Q: The target is a putative pre-16S rRNA nuclease from Burkholderia mallei: MSAALSRDATLLAFDYGEKRIGVAVGNLLTRTARALVIVRNLNREHRFKAVGELIAEWKPDALVVGLPLHPDGAPHEMTQRAMRFGNQLNGRFNLPVSWVDERYSSVEARAGLRARGDAADRVDAEAARVILQQYLDGLPDHHEFN

The starting binder is an antibody Fv: VH: QVQLQESGPGLVKPSETLSLTCTVSGFSISYYLWHWVRQAPGKGLEWLGVILIGGITYYNTPFTSRLTISVDTSKNQFSLKLSSVTAADTAVYYCAREDAGPFAHWGQGTLVTVSS VL: EIVLTQSPDFQSVTPKEKVTITCRASQSVDDLLHWYQQKPDQSPKLLIKHATRLESGIPSRFSGSGSGTDFTLTINSLEAEDAATYYCQQTDFLPYTFGQGTKLEIK

Modelled complex:
């Protein structure tokens, strides 16, 4: 059962990586995303404590997780780990989770940050922004917004 | 509200291809994971496979050589083809949406009988 | 592949009784285990998600407990309408798997 989101719903998005998790925030009213922060992926307790603090601060109505997909169709350990992460977000925080194809988000983030000269840590947060912006750009002007 | 409905022929001859379509309404097929599950008469639930966003598929081991799951985003549909069927493939076939783990939305199921 | 084994396979029960169904995983699935109810000629219906969380619209007489490898579905005061087959499912790792099912009938 999908819950209808308000016109001004807040979203958090995640770029799950082995060592770092990029985080972005966005809003359905403006339909824009911005890079927020990274979370160090040290262990299960640490990452979910840090994510829990972000959720408490921003009070999102829904979550978005990027799926790193292997272009040649071969099994990819990070795909299932990202799926597991999103499933755990849903279980722990009782928020709906949607998925976004990540295959091009890191390339776009790196290109934008090279033009600005930003640090590598910002690449991960920028990748989360690209993921969320892709989600927002793909949403219809239907039930979920009205 | 998300609704799923399976459609396709209810009778398939042995050695032929079973073909089903799941039509999704009330929500876009994008951004979610879509599954096929079947249930032989009087038996339990058997997971067949999933299609991820971006079109990547994972199939249960016994079906890797016979099963194809595909999506048509323009029609908001995803489909199952199971080749070289036998009587053992007689079952009710369900489509389902995964909501970050659990399958909260199921189609009503469609019985497919494999018989000469 | 993660095998889920339910117990019992079948149980005949009296209304108002407490019913317990177990699901054992061949390896840890953390809390990524879900419970479904299926009545004859109907689609499965989600009851409990993530081991313990009651799905919206499901009566509070249903509860789930456990983590790791050992999980329990409890019906605290059985109603006649609870006669059905119950399945556990893991979504920790592909391929996703279901338990073999537990059929409850009313005496």
């Amino acid at each position: 059962m999908s819950a209808a989101l308000s016109r001004d719903a807040t979203l958090l998005a995640f770029d799950y990586g082995e060592k770092r998790i990029g985080v972005a925030v966005g809003n359905l009213l403006t339909r824009t995303a911005r890079a927020l922060v990274i979370v160090r992926n040290l262990n299960r307790e640490h990452r979910f404590k840090a994510v829990g603090e972000l959720i408490a601060e921003w009070k999102p109505d829904a979550l978005v997780v990027g799926l790193p997909l292997h272009p040649d169709g071969a099994p990819h350990e990070m795909t299932q780990r990202a799926m597991r992460f999103g499933n755990q977000l849903n279980g722990r925080f009782n928020l709906p989770v949607s998925w976004v194809d990540e295959r091009y988000s890191s390339v776009e983030a790196r290109a934008g940050l090279r033009a600005r000269g930003d640090a590598a840590d910002r690449v991960d947060a920028e990748a989360a922004r690209v993921i969320l912006q892709q989600y927002l750009d793909g949403l219809p002007d239907h039930h979920e917004f009205n | 509200q998300v609704q799923l409905q399976e459609s396709g022929p209810g009778l398939v001859k042995p050695s032929e291809t079973l073909s089903l379509t799941c039509t999704v309404s009330g929500f876009s097929i994008s951004y979610y994971l879509w599954h096929w599950v079947r249930q032989a008469p009087g038996k339990g639930l058997e997971w067949l496979g999933v299609i991820l966003i971006g079109g990547i598929t994972y199939y249960n081991t016994p079906f890797t050589s016979r099963l194809t799951i595909s999506v048509d985003t323009s029609k908001n549909q995803f489909s199952l083809k199971l080749s070289s069927v036998t009587a053992a493939d007689t079952a009710v076939y369900y489509c389902a949406r995964e909501d970050a783990g659990p399958f909260a939305h199921w189609g009503q199921g469609t019985l497919v009988t494999v018989s000469s | 592949e993660i095998v889920l084994t339910q117990s019992p396979d079948f149980q005949s029960v009296t209304p108002k009784e407490k019913v317990t169904i177990t699901c054992r995983a061949s390896q840890s699935v953390d809390d990524l285990l879900h419970w479904y109810q299926q009545k004859p000629d109907q689609s499965p219906k989600l009851l409990i998600k993530h081991a313990t969380r009651l799905e919206s619209g499901i009566p509070s007489r249903f509860s789930g407990s456990g983590s790791g490898t050992d999980f329990t579905l409890t019906i605290n005061s059985l109603e006649a309408e609870d006669a059905a087959t119950y399945y556990c499912q893991q979504t920790d790792f592909l391929p996703y798997t279901f338990g073999q099912g537990t059929k409850l009938e009313i005496k």

Where do they meet?

A: The light chain lies along the target's helix from Q80 to G91, while the heavy chain covers strand residues L67 and W99 and nearby loops. H: and L: mark heavy and light chain residues, numbered sequentially along each chain rather than by an antibody scheme; unprefixed residues are the target's. Every structure and effect described here comes from a computed prediction, not a measurement.

Q: What does H:F27K/L:L32Q/L:Y96M do?

A: Predicted binding is essentially unchanged, so the start remains the running best. L:Q32 keeps the leucine's contact with N87 and Q88 and adds a hydrogen bond to the N87 backbone. The other replacements give up only faint contacts. The pose shifts and H:G101 loses its bond to N87, so gains and losses may cancel.

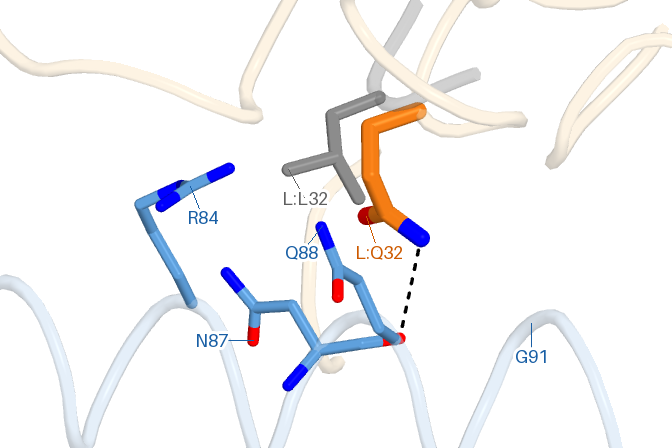
L:L32Q beside N87 and Q88, with the old side chain gray, the new one orange and target residues blue. The close-ups each come from a single predicted structure, whose polar contacts are dashed; the discussion ignores those that don't recur across predictions.

Q: And H:I53L/L:D30Y/L:F93Q?

A: Computed binding holds about level, and the start stays. H:L53 covers L67, W99, V100 and D101 as isoleucine does, suggesting that either hydrophobic shape fits. L:Y30 trades a salt bridge with R44 for packing against R44 and R84, while L:Q93 only grazes Q80, where the phenylalanine rests.

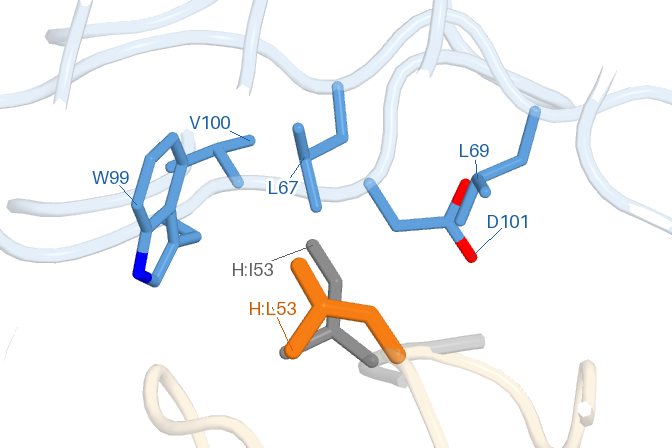
H:I53L among L67, W99, V100 and D101.

Q: How does H:R97L/L:Y96L fare?

A: The modelled interface deteriorates sharply, and the pair is dropped. Beforehand, H:R97 hydrogen-bonds to S2 and L:Y96 brushes M83 and N87. Afterwards the binder cannot be placed reliably, so there are no new contacts to explain the result.

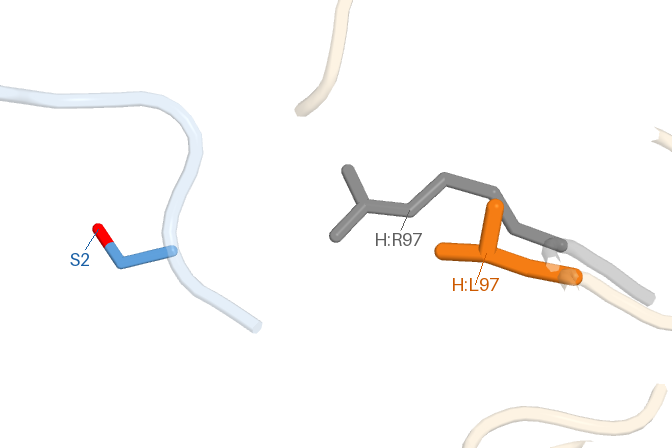
H:R97L near S2.

Q: What about H:Y31I/H:L33V/L:L94T?

A: This is expected to be a weaker binder and is set aside. H:I31 loses the tyrosine's contact with Y135, and the shorter H:V33 scarcely reaches W99. L:T94 adds a hydrogen bond to Q80 but leaves M83, and the pose shifts. Lost hydrophobic packing plausibly outweighs the new bond.

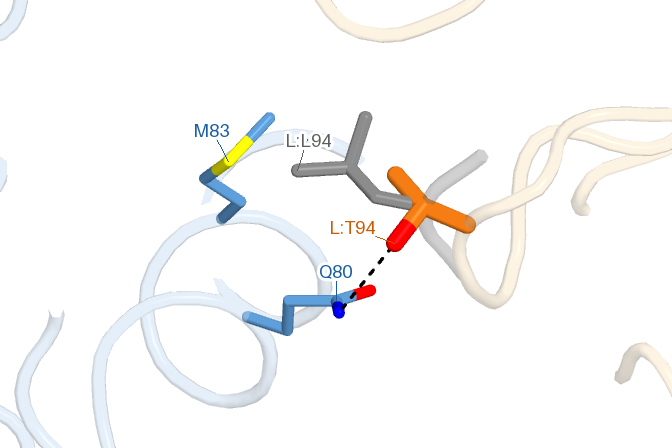
L:L94T beside Q80 and M83.

Q: What happens with H:H105L/L:D92S/L:Y96L?

A: Predicted binding is slightly improved, making this the running best. L:S92 replaces the salt bridge to R84 with a backbone hydrogen bond, and both new leucines give up marginal contacts. Elsewhere H:I56 gains R103, H:Y58 gains A74 and L:L94 gains P75, which may compensate. Since L:Y96L is tolerated here, H:R97L looks the likelier cause of that earlier pair's decline.

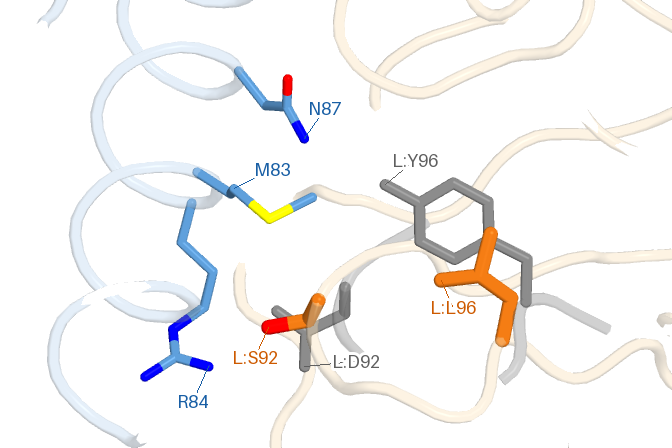
L:D92S and L:Y96L with M83, R84 and N87.

Q: On that background, what does H:Y58E/L:F93E do?

A: Computed binding goes down steeply, and neither replacement is kept. H:Y58 lies across G73, A74 and P75, whereas glutamate reaches only P75. L:E93 loses the phenylalanine's contact with R84 and forms no salt bridge in return. These surfaces seem to suit broad rings better than carboxylates, which are costly to remove from water.

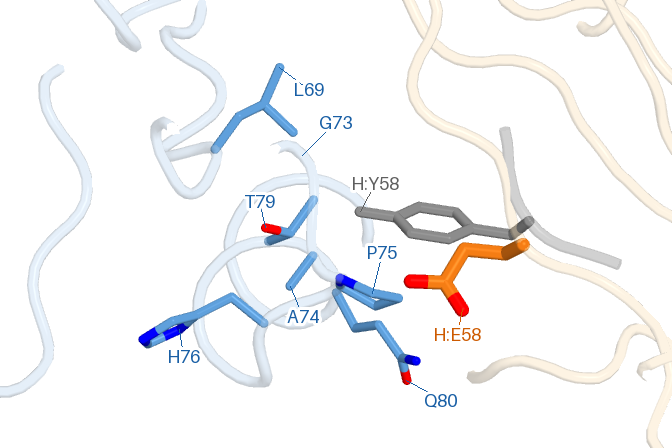
H:Y58E against G73, A74 and P75.

Q: And L:H50Q/L:R53D?

A: The pair is expected to reduce affinity greatly and is discarded. In the running best, L:H50 hydrogen-bonds to N90, and L:R53 to N94 and the backbone of N90 and G91. Aspartate cannot donate such bonds, which may matter, but the new design has no trustworthy placement to inspect.

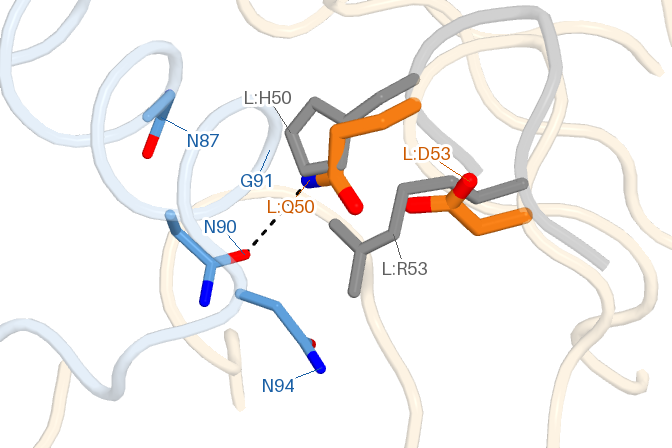
L:H50Q and L:R53D around N90, G91 and N94.

Q: What comes of H:I53V/H:E98G/L:L94F?

A: Predicted binding is much reduced, so the running best stands. Valine is just one carbon smaller, yet H:V53 loses steady contact with L67, W99, V100 and D101. H:G98 gives up a slight touch on N87 and may loosen its loop, while L:F94 lacks the backbone bond to Q80. Any of these could contribute.

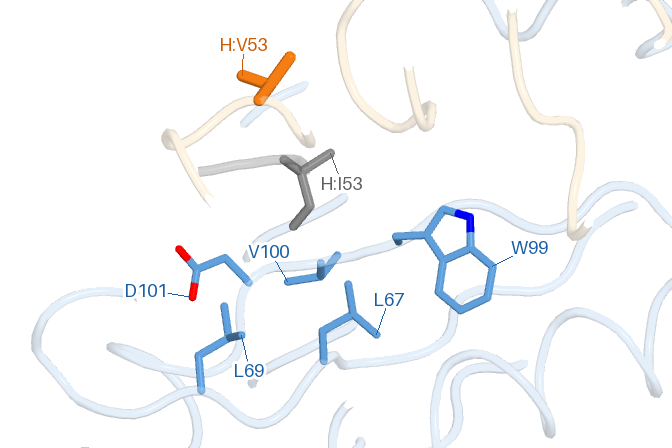
H:I53V with L67, W99, V100 and D101.

Q: How about H:I56W/L:D31L/L:L94T?

A: A far weaker binder is expected, and nothing carries forward. H:W56 spreads over L69, G73 to H76 and T79, but H:I53 loses L67 and H:Y58 loses A74 and P75. The bulky ring may displace its neighbours. Meanwhile L:L31 settles against R92, and L:T94 hydrogen-bonds to Q80 without the leucine's packing.

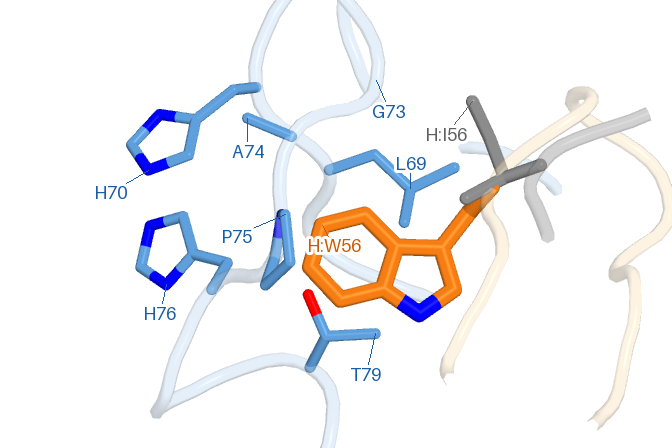
H:I56W along L69, G73, A74, P75 and H76.

Q: What is the effect of H:A100F/L:H50T?

A: Computed binding goes down a long way, leaving the running best in place. Both original residues meet N90, H:A100 by packing and L:H50 by a hydrogen bond. Phenylalanine might crowd the helix, or threonine might be too short to reach it, but the complex is too uncertain to show either.

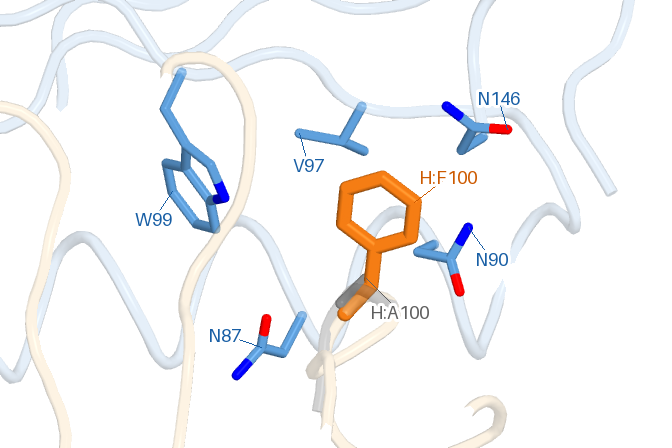
H:A100F near N87, N90, V97 and W99.

Q: What does H:L33F/H:I56A/L:L96Y give?

A: The modelled interface improves, and this becomes the running best. Where leucine meets only W99, H:F33 also reaches L67 and M83, apparently filling that hydrophobic patch better. H:A56 rests on P75 instead of L69 and R103. The restored L:Y96 hydrogen-bonds to N87, as does the L:T91 backbone again. The credit cannot be divided among the replacements.

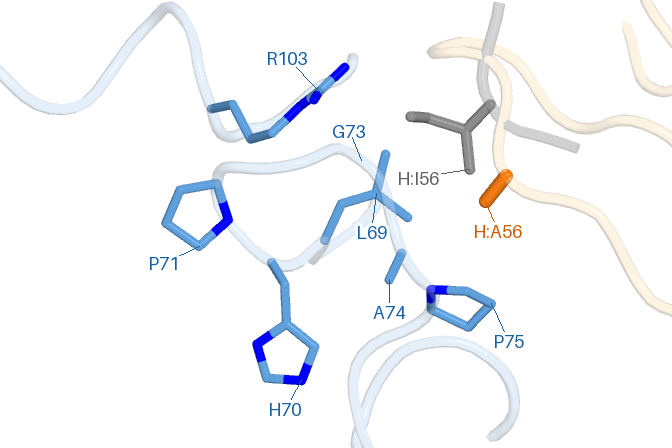
H:I56A with L69, P75 and R103.

Q: From there, how does H:F33E/H:G54N/L:D31Q fare?

A: Predicted binding is greatly reduced, and the design is dropped. H:E33 keeps W99 but loses L67 and M83, bringing a charge to a nonpolar patch that probably suits it poorly. H:N54 leans on D101 in place of the glycine's backbone bond to R103, and neighbouring H:I53 loses L67 and D101. L:Q31, like the aspartate, only skims R92.

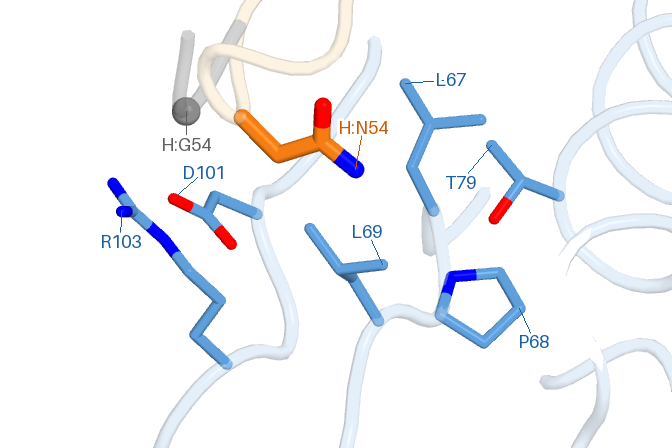
H:G54N beside D101 and R103.

Q: And H:Y31G/L:S92D?

A: This pair is expected to enhance affinity and gives the new running best. Where serine by now hardly meets R84, L:D92 makes a salt bridge and a backbone hydrogen bond, and L:D30 gains a salt bridge with R92. H:G31 gives up the tyrosine's contacts with Y135 and G138 and just grazes W99. Better charge pairing is a plausible reason, though removing the ring may also help.

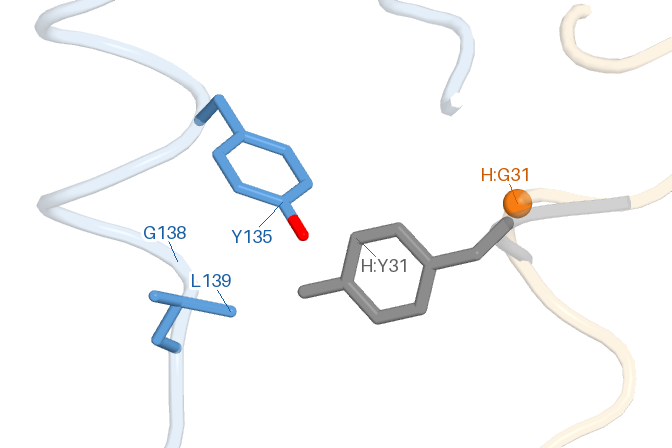
H:Y31G near Y135, G138 and L139.

Q: What happens with H:I53K/L:E55F/L:Y96S?

A: The modelled interface deteriorates markedly, so none is kept. H:K53 retains W99 and V100 but loses L67 and D101, with no salt bridge to the latter. L:S96 drops the tyrosine's bond to N87, and the backbone bonds from H:G101 and L:T91 to N87 go too. Either loss could matter, whereas neither L:E55 nor L:F55 makes lasting contact.

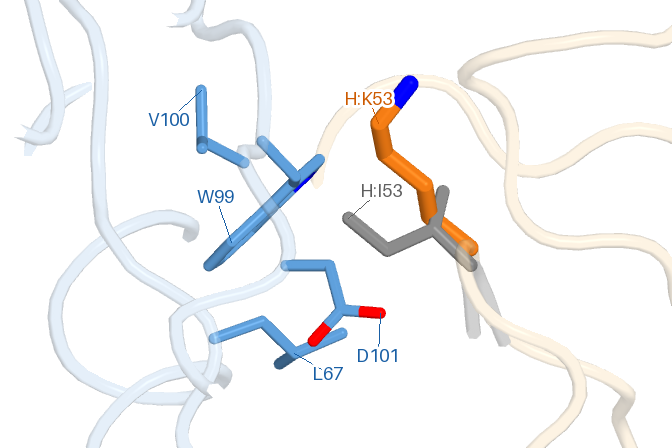
H:I53K among L67, W99, V100 and D101.

Q: What about H:A100Y/L:F93Q?

A: Computed binding stays about the same, and the running best is retained. H:Y100 extends the alanine's contact with N90 to P96 and V97, while L:Q93 largely lets go of R84 and L:D30 loses its bridge to R92. These changes may offset each other. A ring can evidently fit at H:100, which hints that L:H50T is the more damaging half of H:A100F/L:H50T.

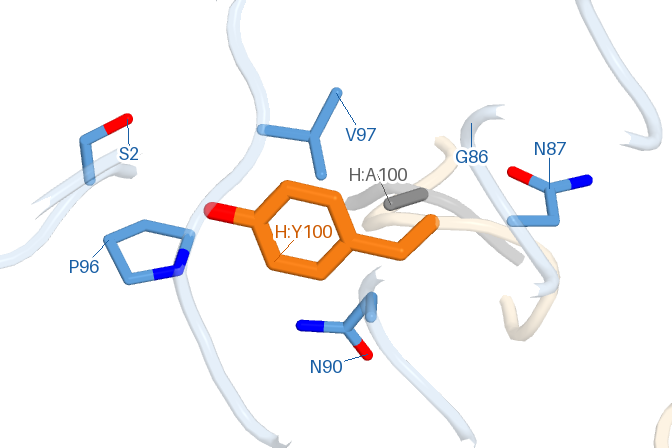
H:A100Y with N90, P96 and V97.

Q: How does H:I53W/H:T57M/L:Y96L do?

A: It is expected to be a much weaker binder and is set aside. H:W53 keeps L67 and W99 but not V100 or D101, and H:L52 loses L67 and M83, perhaps pushed away by the large ring. L:L96 cannot make the tyrosine's bond to N87, and H:G101 loses its own. H:M57 brushes P75 as threonine does.

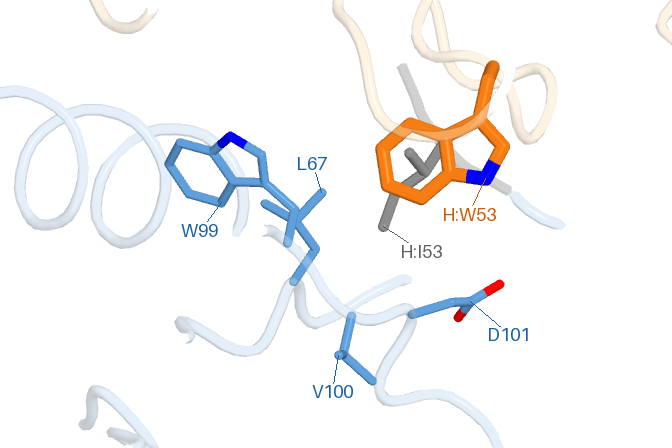
H:I53W beside L67, W99, V100 and D101.

Q: Which design is best overall?

A: The one reached with H:Y31G/L:S92D, whose predicted binding is greatly improved over the start. With L:D92 and L:Y96 restored, it differs from the start by H:Y31G/H:L33F/H:I56A/H:H105L: VH: QVQLQESGPGLVKPSETLSLTCTVSGFSISGYFWHWVRQAPGKGLEWLGVILIGGATYYNTPFTSRLTISVDTSKNQFSLKLSSVTAADTAVYYCAREDAGPFALWGQGTLVTVSS VL: EIVLTQSPDFQSVTPKEKVTITCRASQSVDDLLHWYQQKPDQSPKLLIKHATRLESGIPSRFSGSGSGTDFTLTINSLEAEDAATYYCQQTDFLPYTFGQGTKLEIK

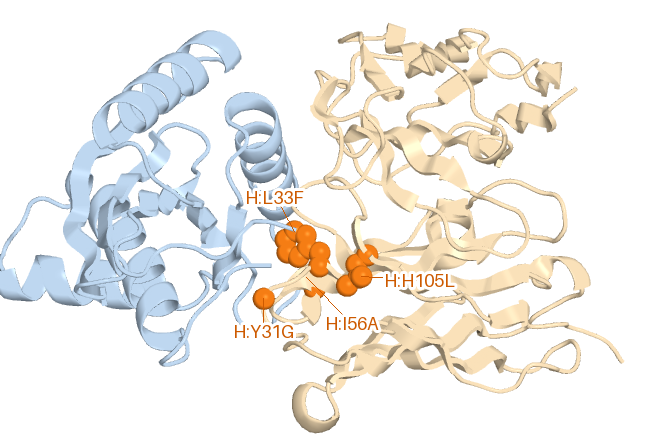
The whole final complex, with the target pale blue, the binder pale orange and side chains that differ from the start as orange spheres.

Q: What does this target want from a binder?

A: The replacements come in groups, so preferences at single positions are inferences. The predictions favor hydrophobic cover for L67, M83 and W99: phenylalanine at H:33, leucine at H:52, and isoleucine or leucine at H:53. Beside P75, they favor a small H:56 and an aromatic H:58.

Along the helix, they favor acidic L:D30 and L:D92 facing R44, R92 and R84, with L:L94 on Q80 and M83. N87 takes hydrogen bonds from L:Y96, H:E98 and the backbones of H:G101 and L:T91, while L:H50 and L:R53 bond to the region around N90 and N94.

They disfavor designs with valine, lysine or tryptophan at H:53, tryptophan at H:56, or acids at H:33, H:58, L:53 or L:93, as well as those that replace H:R97, L:H50 or L:L94.